A phenylalanine on a strand, flanked by an isoleucine and prolines, marks the site that this 80-residue minibinder covers on an AA1-like domain-containing protein from Aspergillus. All structures here are computed, so every effect on binding is a prediction rather than a measurement.

Target: MLFSKTAILAFALGVTSAYAANTVPVFVKLVGQDESTKLDVTYDTCMKMDLNGDVEAYQMVPADDGSFPICFSVVSEDCSGPPQAPWVEGGGVLEPAQFVGSLRCERS

Starting binder: QAAPWKYPMLTQKDQRIIIALALAAKEESSSPEEFARTFKRSVREYSDDFSEEQLEYMAEMYARQGPILAARGYSPDEVR

Structure prediction before any mutation:
């Protein structure tokens, strides 16, 4: 039973494993700030954003399962309307900076 | 701690063009190897800003993300 720490933890903490597999850390840098803000985004979920400023850069951490996150920012608070330029895995600079009312991320 | 920035700065125009190049390469290719070769060639023709390591990473990423972008209505039309 305790011969594989990873297998035992995955079984015993199934909810925790689903949580870890179901979120992506997204770092955003707002215009006028020197430091990033970390966002823990749930995959396949419209995340209403309450950021104090426009986003000028982002970085996304690759998922533990080797998949790439891709995110779509929208100016609305409910992911309605056309997405702005997509946020691809690895990170990027947003020029021009984006106002982000909501963000939806997908596993790829 | 702030996350390090890994890639050169891209404008939204450059990103839009590179997405279109990836979608065009997908339409033209019949294998993952052909996609990577076609995509990297197309990006080299568009821009000198990427190392071979960066081009390989981008090819791996867009092989996975291209279908998602296509389903969202992105298309290769800007580069055709």
């Amino acid at each position: 039973m305790l011969f594989s720490k990873t297998a035992i933890l995955a079984f015993a903490l199934g909810v925790t494993s689903a949580y870890a597999a179901n979120t992506v850390p997204v770092f955003v840098k707002l215009v006028g700030q020197d430091e990033s803000t970390k966002l823990d985004v749930t995959y396949d979920t419209c995340m209403k954003m309450d950021l104090n400023g426009d986003v000028e850069a982002y970085q996304m951490v690759p998922a533990d399962d080797g998949s790439f996150p891709i995110c779509f920012s929208v100016v609305s608070e409910d992911c309605s309307g056309p997405p702005q330029a997509p946020w691809v895995e690895g990170g990027g600079v947003l020029e021009p900076a984006q106002f982000v009312g909501s963000l939806r991320c997908e596993r790829s | 701690q702030a996350a390090p920035w890994k890639y050169p700065m891209l404008t939204q125009k450059d990103q839009r063009i590179i997405i279109a190049l990836a979608l065009a390469a997908k339409e033209e290719s019949s294998s993952p190897e052909e996609f990577a070769r076609t995509f990297k060639r197309s990006v080299r023709e568009y821009s000198d800003d990427f190392s071979e390591e960066q081009l390989e990473y981008m090819a791996e990423m867009y092989a996975r993300q291209g279908p998602i972008l296509a389903a969202r209505g992105y298309s290769p039309d800007e580069v055709r």

The binder's third helix lies across the target's F68, I70 and F72. Each round makes substitutions in the template, the best design so far.

## Round 1

Problem: In the binder's loops, A3 rests on target Q59, L10 grazes V93, and Y74 contacts P86 and hydrogen-bonds to Q84's backbone. Would A3L, L10I and Y74V strengthen the grip?

Solution: No, the predicted grip weakens, and no reliable pose emerges. Valine may be too short to replace the ring.

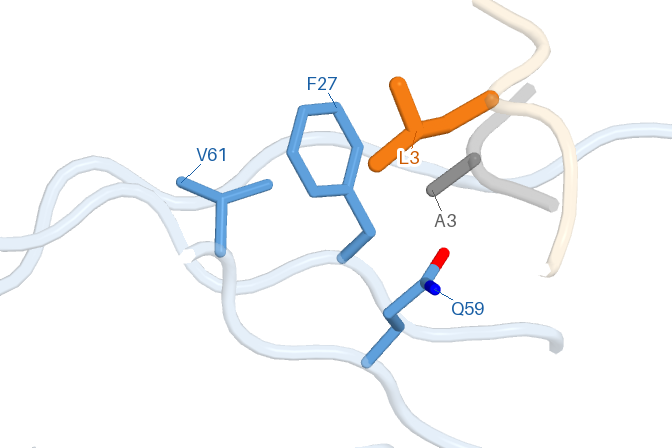
A3L near target F27, Q59 and V61, with the old side chain gray, the new orange and target residues blue. These views use one predicted model apiece and draw its polar contacts as dashes; some don't hold up in repeat predictions, and the text doesn't count them.

## Round 2

Problem: Binder Q1 brushes target F27, while I68 nestles against I70, F72 and S108. Does Q1R with I68L retain, exceed or fall short of the template's binding?

Solution: It is predicted to fall short. Its placement is uncertain, but isoleucine's branching may matter as much as its greasiness.

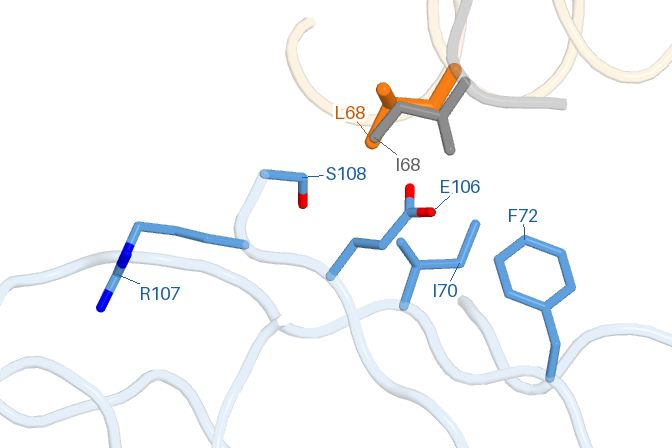
I68L beside target I70, F72 and S108.

## Round 3

Problem: Binder Y62 skims target V88, and I68 covers I70 and F72. Weaker or stronger with Y62L and I68T?

Solution: Predicted to be much weaker, with no dependable pose. Small, polar threonine probably covers those hydrophobic residues poorly.

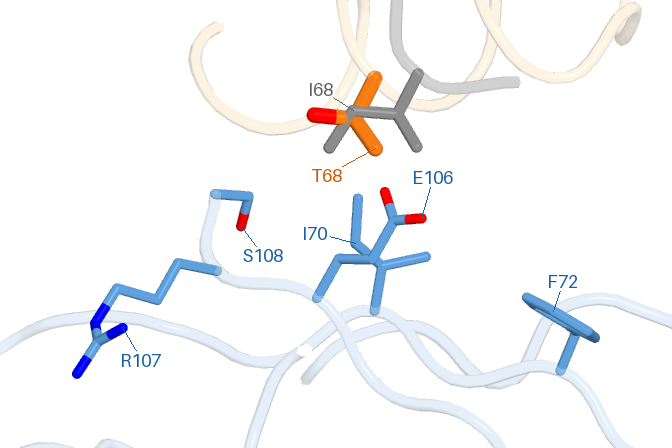
I68T beside target I70, F72 and S108.

## Round 4

Problem: Binder Q12 touches target A85. R72 leans on target F72 and forms a salt bridge with E106, close to the like-charged R104. Which way do Q12H and R72M shift affinity?

Solution: Predicted affinity drops sharply. No trustworthy pose shows why, though methionine cannot keep the salt bridge.

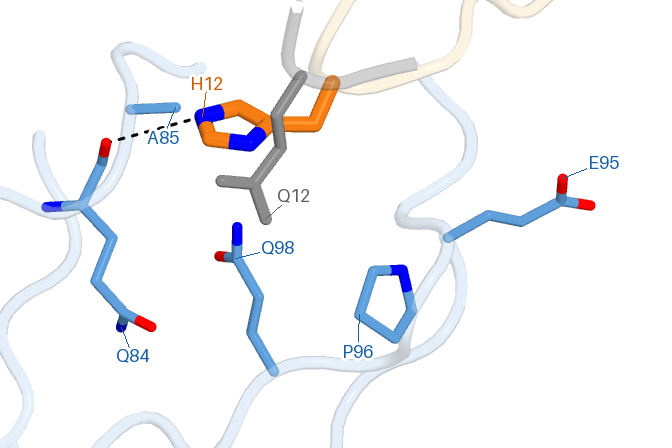
Q12H near target Q84, A85 and Q98.

## Round 5

Problem: Binder M61 meets target F68 and E89, and binder I68 meets I70 and F72. Would M61L and I68F tighten the hold?

Solution: No, the modelled hold is far weaker and the pose unresolved. A ring may be too bulky for isoleucine's place.

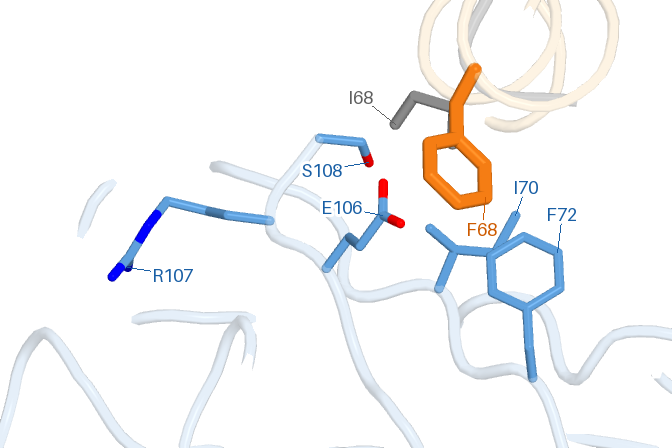
I68F, laid onto the earlier pose, beside target I70 and F72.

## Round 6

Problem: Binder Y7 lies on target G90, and E60 on F68. Determine whether Y7M with E60V matches, exceeds or trails the template.

Solution: It exceeds it in predicted binding and becomes the template. V60 keeps the F68 contact, plausibly suiting an aromatic face better than a charge does. M7 only grazes E89 and G90. Binder L10 and Q65 gain hydrogen bonds to the backbones of target G91 and F68, while Q12 leaves A85.

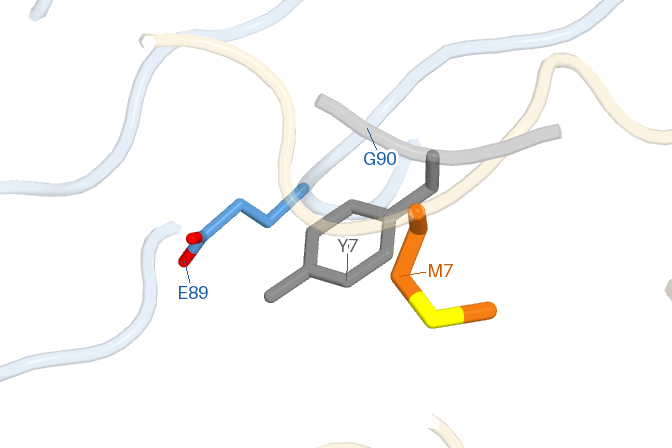
Y7M near target E89 and G90, with the old binder laid onto the new pose.

## Round 7

Problem: Binder I19 touches target P86, R72 meets F72 and E106, and Y74 rests on F72 and P86. Weaker or stronger with I19V, R72Y and Y74F?

Solution: Stronger by prediction, and all three carry forward. Y72 spreads over target F72, P83, R104 and E106, hydrogen-bonding to E106, while F74 covers F72, P83, A85 and P86. Broader packing and relief from R104's repulsion probably outweigh the costs: V19 hardly reaches P86, and binder Q15 loses its bonds to Y58 and P86.

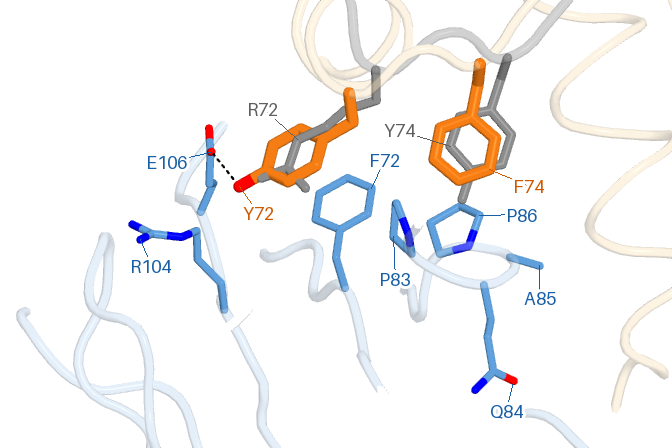
R72Y and Y74F among target F72, P83, P86 and E106.

## Round 8

Problem: Binder M7 now rests on target G90, while Y57 contacts F68 and hydrogen-bonds to E89. Predict how M7E and Y57F shift affinity.

Solution: Downward, as computed. F57 still packs but lacks the hydroxyl for E89. E7 loses steady contact, and binder L10's backbone bond to G91 goes. New contacts near the binder's N-terminus, with target F27 and K38, apparently cannot compensate.

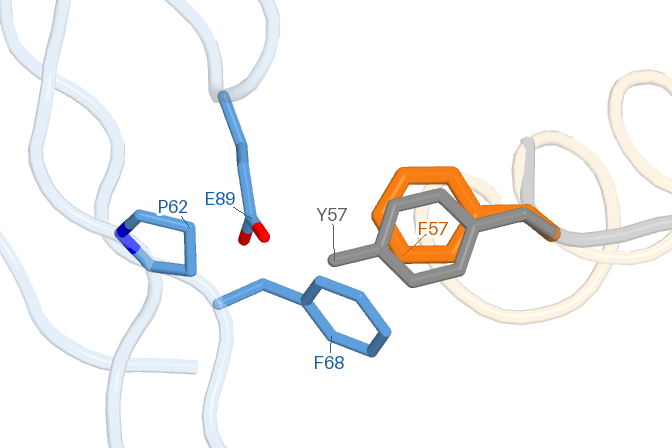
Y57F beside target P62, F68 and E89.

## Round 9

Problem: Binder I68 and Y72 share target F72, with Y72 also bonding to E106. Would I68Y and Y72T strengthen the grip?

Solution: No, the predicted grip is far weaker, and the pose changes. Y68 now hydrogen-bonds to target Y58 and P86's backbone, while T72 meets V88. The new pair seemingly no longer fits around F72.

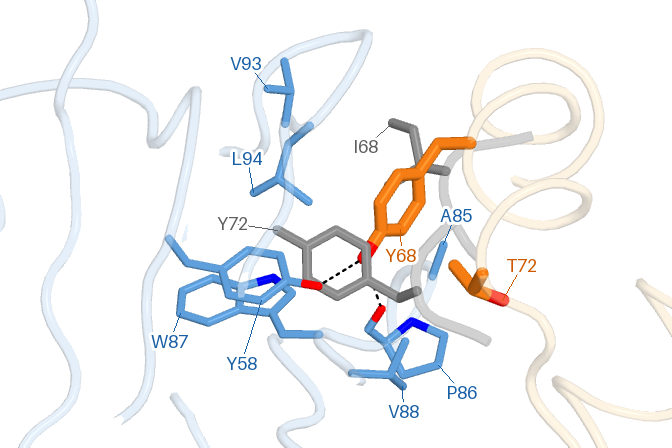
I68Y and Y72T near target Y58, P86 and V88, with the old binder laid onto the new pose.

## Round 10

Problem: Binder T11 brushes target V93, and F74 covers F72, P83, A85 and P86. Does T11K with F74L retain, exceed or fall short of the template's binding?

Solution: It falls far short in the prediction, without a settled pose. Leucine may miss the flat contact that a ring offers prolines.

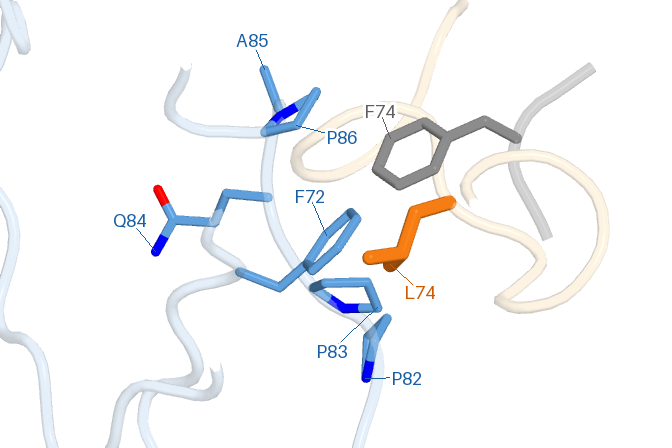
F74L, laid onto the earlier pose, among target F72, P83 and P86.

## Round 11

Problem: Neither A71, in the binder's third helix, nor E78, in the following loop, steadily touches the target. Weaker or stronger with A71R and E78M?

Solution: Predicted to be stronger, making this the new template. R71 reaches target E106 in a salt bridge, and binder Q12 regains A85. M78 stays clear of the target, so the new charge pair is the likelier cause.

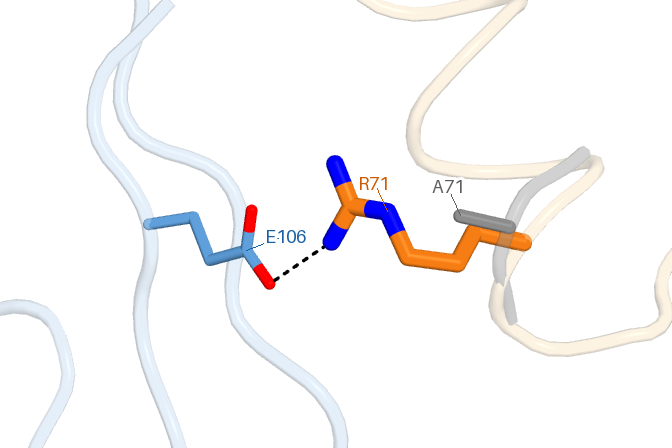
A71R beside target E106.

## Round 12

Problem: Binder R64 bonds to target G66's backbone and lies against F68 and S108. Q65 touches target I70 and bonds to S108 and the backbones of F68 and P69. Which way do R64H and Q65A move affinity?

Solution: Expected affinity drops. H64 just skims S108, and A65 grazes I70 and S108. The shorter side chains presumably cannot reach their old hydrogen-bond partners.

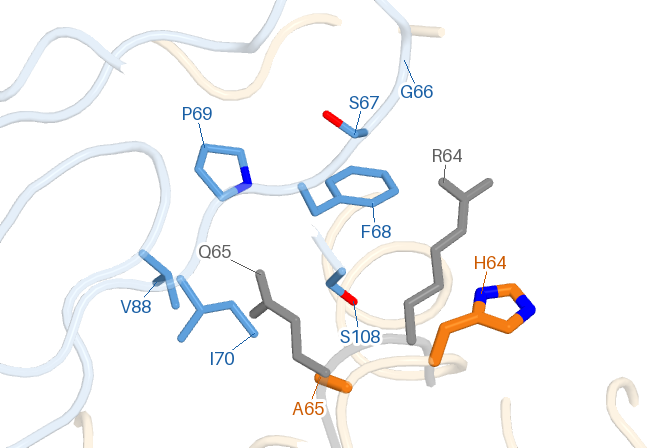
R64H and Q65A near target G66, F68, P69 and S108.

## Round 13

Problem: Binder Q65 bonds to the target's backbone, I68 covers I70 and F72, and F74 meets P83 and P86. Would Q65M, I68F and F74I improve the hold?

Solution: No, predicted binding is much weaker, with no credible pose. Lost hydrogen bonds, crowding and a missing ring could each contribute.

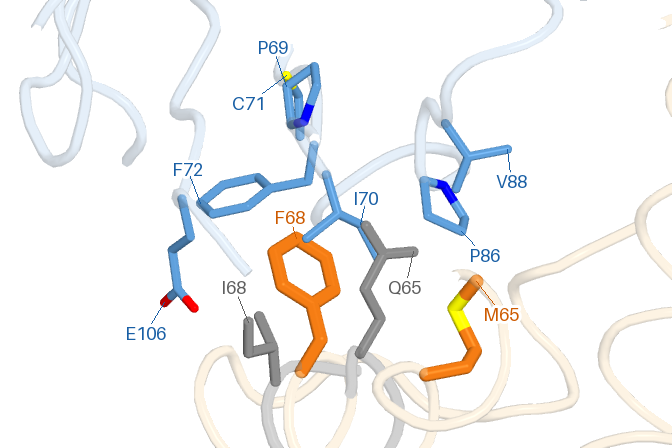
Q65M and I68F near target P69, I70 and F72.

## Round 14

Problem: Binder Q12 touches target A85 and bonds to Q98 and V93, while Y72 bonds to E106. Determine whether Q12L with Y72V matches, exceeds or trails the template.

Solution: It trails far behind in modelled binding. L12 keeps only the backbone bond to V93, and V72 touches target F72 and P83 but loses E106. The missing side-chain hydrogen bonds are a likely cause.

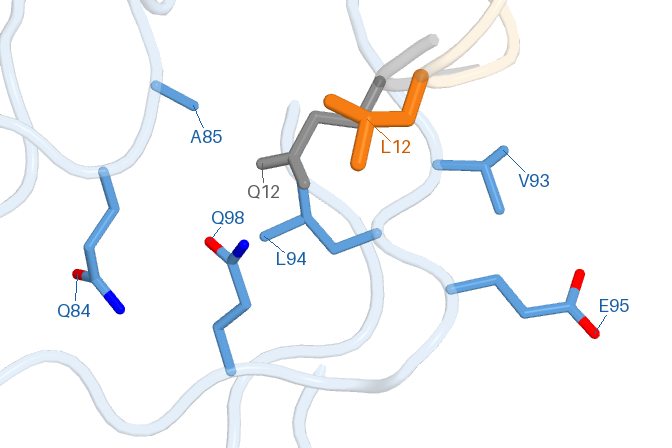
Q12L near target A85, V93 and Q98.

## Round 15

Problem: Binder Y72 and F74 both contact target F72 and P83, with F74 also on A85 and P86. Weaker or stronger with Y72H and F74Y?

Solution: Weaker, as predicted. H72 preserves the bond to target E106 but loses P83. Y74 bonds to Q84's backbone and gives up A85. Reduced packing seems to outweigh the added bond.

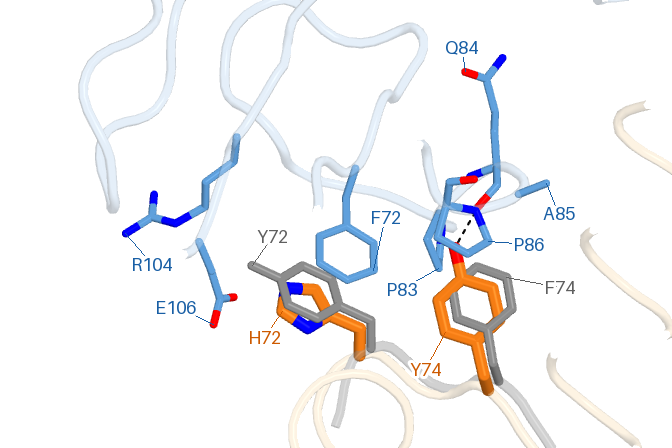
Y72H and F74Y among target F72, P83, Q84 and E106.

## Round 16

Problem: Binder L69 sits against target I70, F72 and P86, and R71 pairs with E106. Predict how L69F and R71F shift affinity.

Solution: Computed affinity falls steeply. F69 loses target F72, F71 finds no steady partner, and binder Q65 loses its bond to F68's backbone. Besides the lost salt bridge, extra bulk may unsettle the helix.

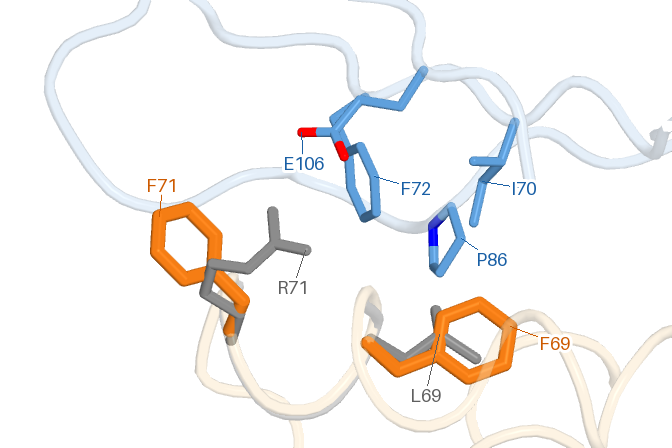
L69F and R71F near target I70, F72, P86 and E106.

## Round 17

Problem: Binder M7 grazes target G90, while Q15, in the first helix, hydrogen-bonds to Y58 and P86's backbone. Would M7T and Q15Y strengthen the grip?

Solution: No, the predicted grip weakens greatly, leaving the pose uncertain. A rigid tyrosine probably cannot reproduce the bonds of glutamine's amide.

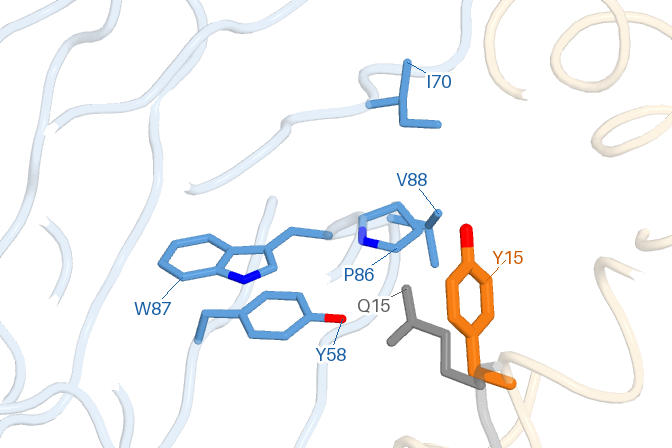
Q15Y near target Y58 and P86.

## Round 18

Problem: Binder R64 contacts target G66, F68 and S108, and R71 pairs with E106. Does R64A with R71K retain, exceed or fall short of the template's binding?

Solution: It is predicted to fall short. K71 keeps the salt bridge, but A64 touches only F68, and binder Q65 loses its bonds to F68 and S108. That points toward R64A without isolating it.

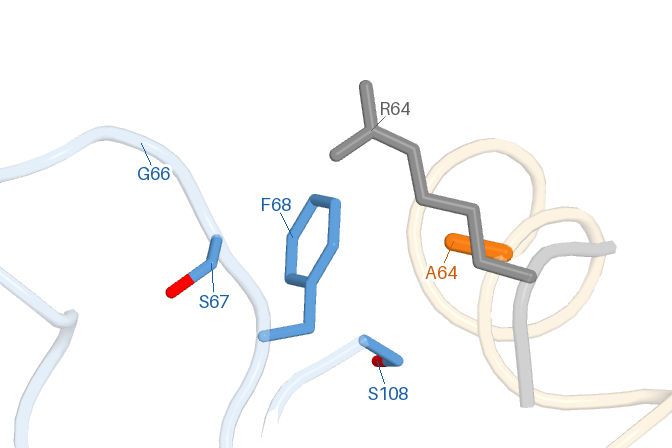
R64A beside target G66, F68 and S108.

## Round 19

Problem: Binder T11 skims target V93, and Y72 rests on F72 and P83 while bonding to E106. Weaker or stronger with T11E and Y72F?

Solution: Much weaker in the prediction. The new phenylalanine keeps the packing and adds target R104, but cannot hydrogen-bond to E106. E11 still only skims V93. The hydroxyl looks important, though the added charge may also hurt.

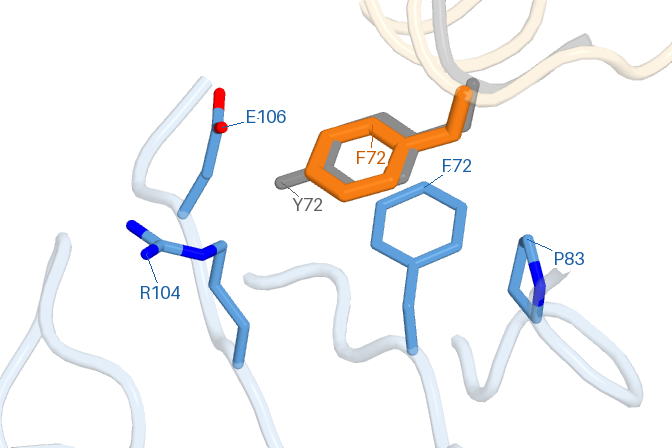
Y72F among target F72, P83, R104 and E106.

## What this target wants

The best design comes from round 11. It carries Y7M, I19V, E60V, A71R, R72Y, Y74F and E78M, and is predicted to bind far better than the start, with a confidently modelled interface.

Final binder: QAAPWKMPMLTQKDQRIIVALALAAKEESSSPEEFARTFKRSVREYSDDFSEEQLEYMAVMYARQGPILARYGFSPDMVR

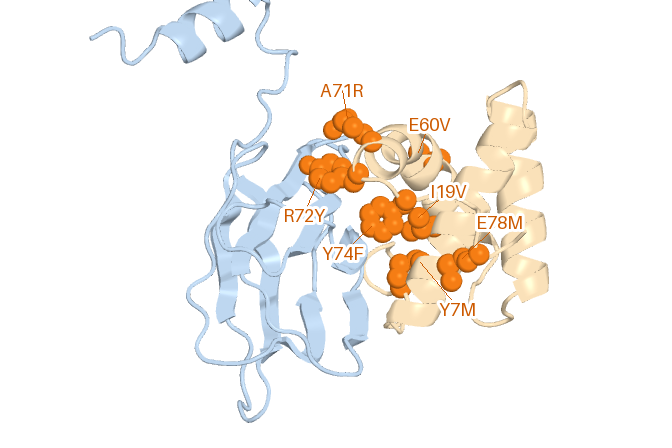
The final complex, with the target pale blue, the binder pale orange and substituted side chains as orange spheres.

The predictions favor hydrophobic side chains of the right shape around target I70, F72, P83 and P86: isoleucine at binder position 68, leucine at 69 and phenylalanine at 74. Target E106 is best served by tyrosine at 72, which both packs and hydrogen-bonds, and by a positive charge at 71. Against target F68, they favor binder V60 and M61, along with Y57, whose hydroxyl reaches E89.

They also favor keeping the hydrogen bonds of binder Q12, Q15, R64 and Q65, and L10's backbone pairing with target G91 and V93. Avoid reshaping binder position 68, enlarging 69, shortening 64 or 65, removing the ring at 74, or losing the hydrogen-bond donor at 72. Since every round combines substitutions, each of these preferences remains an inference.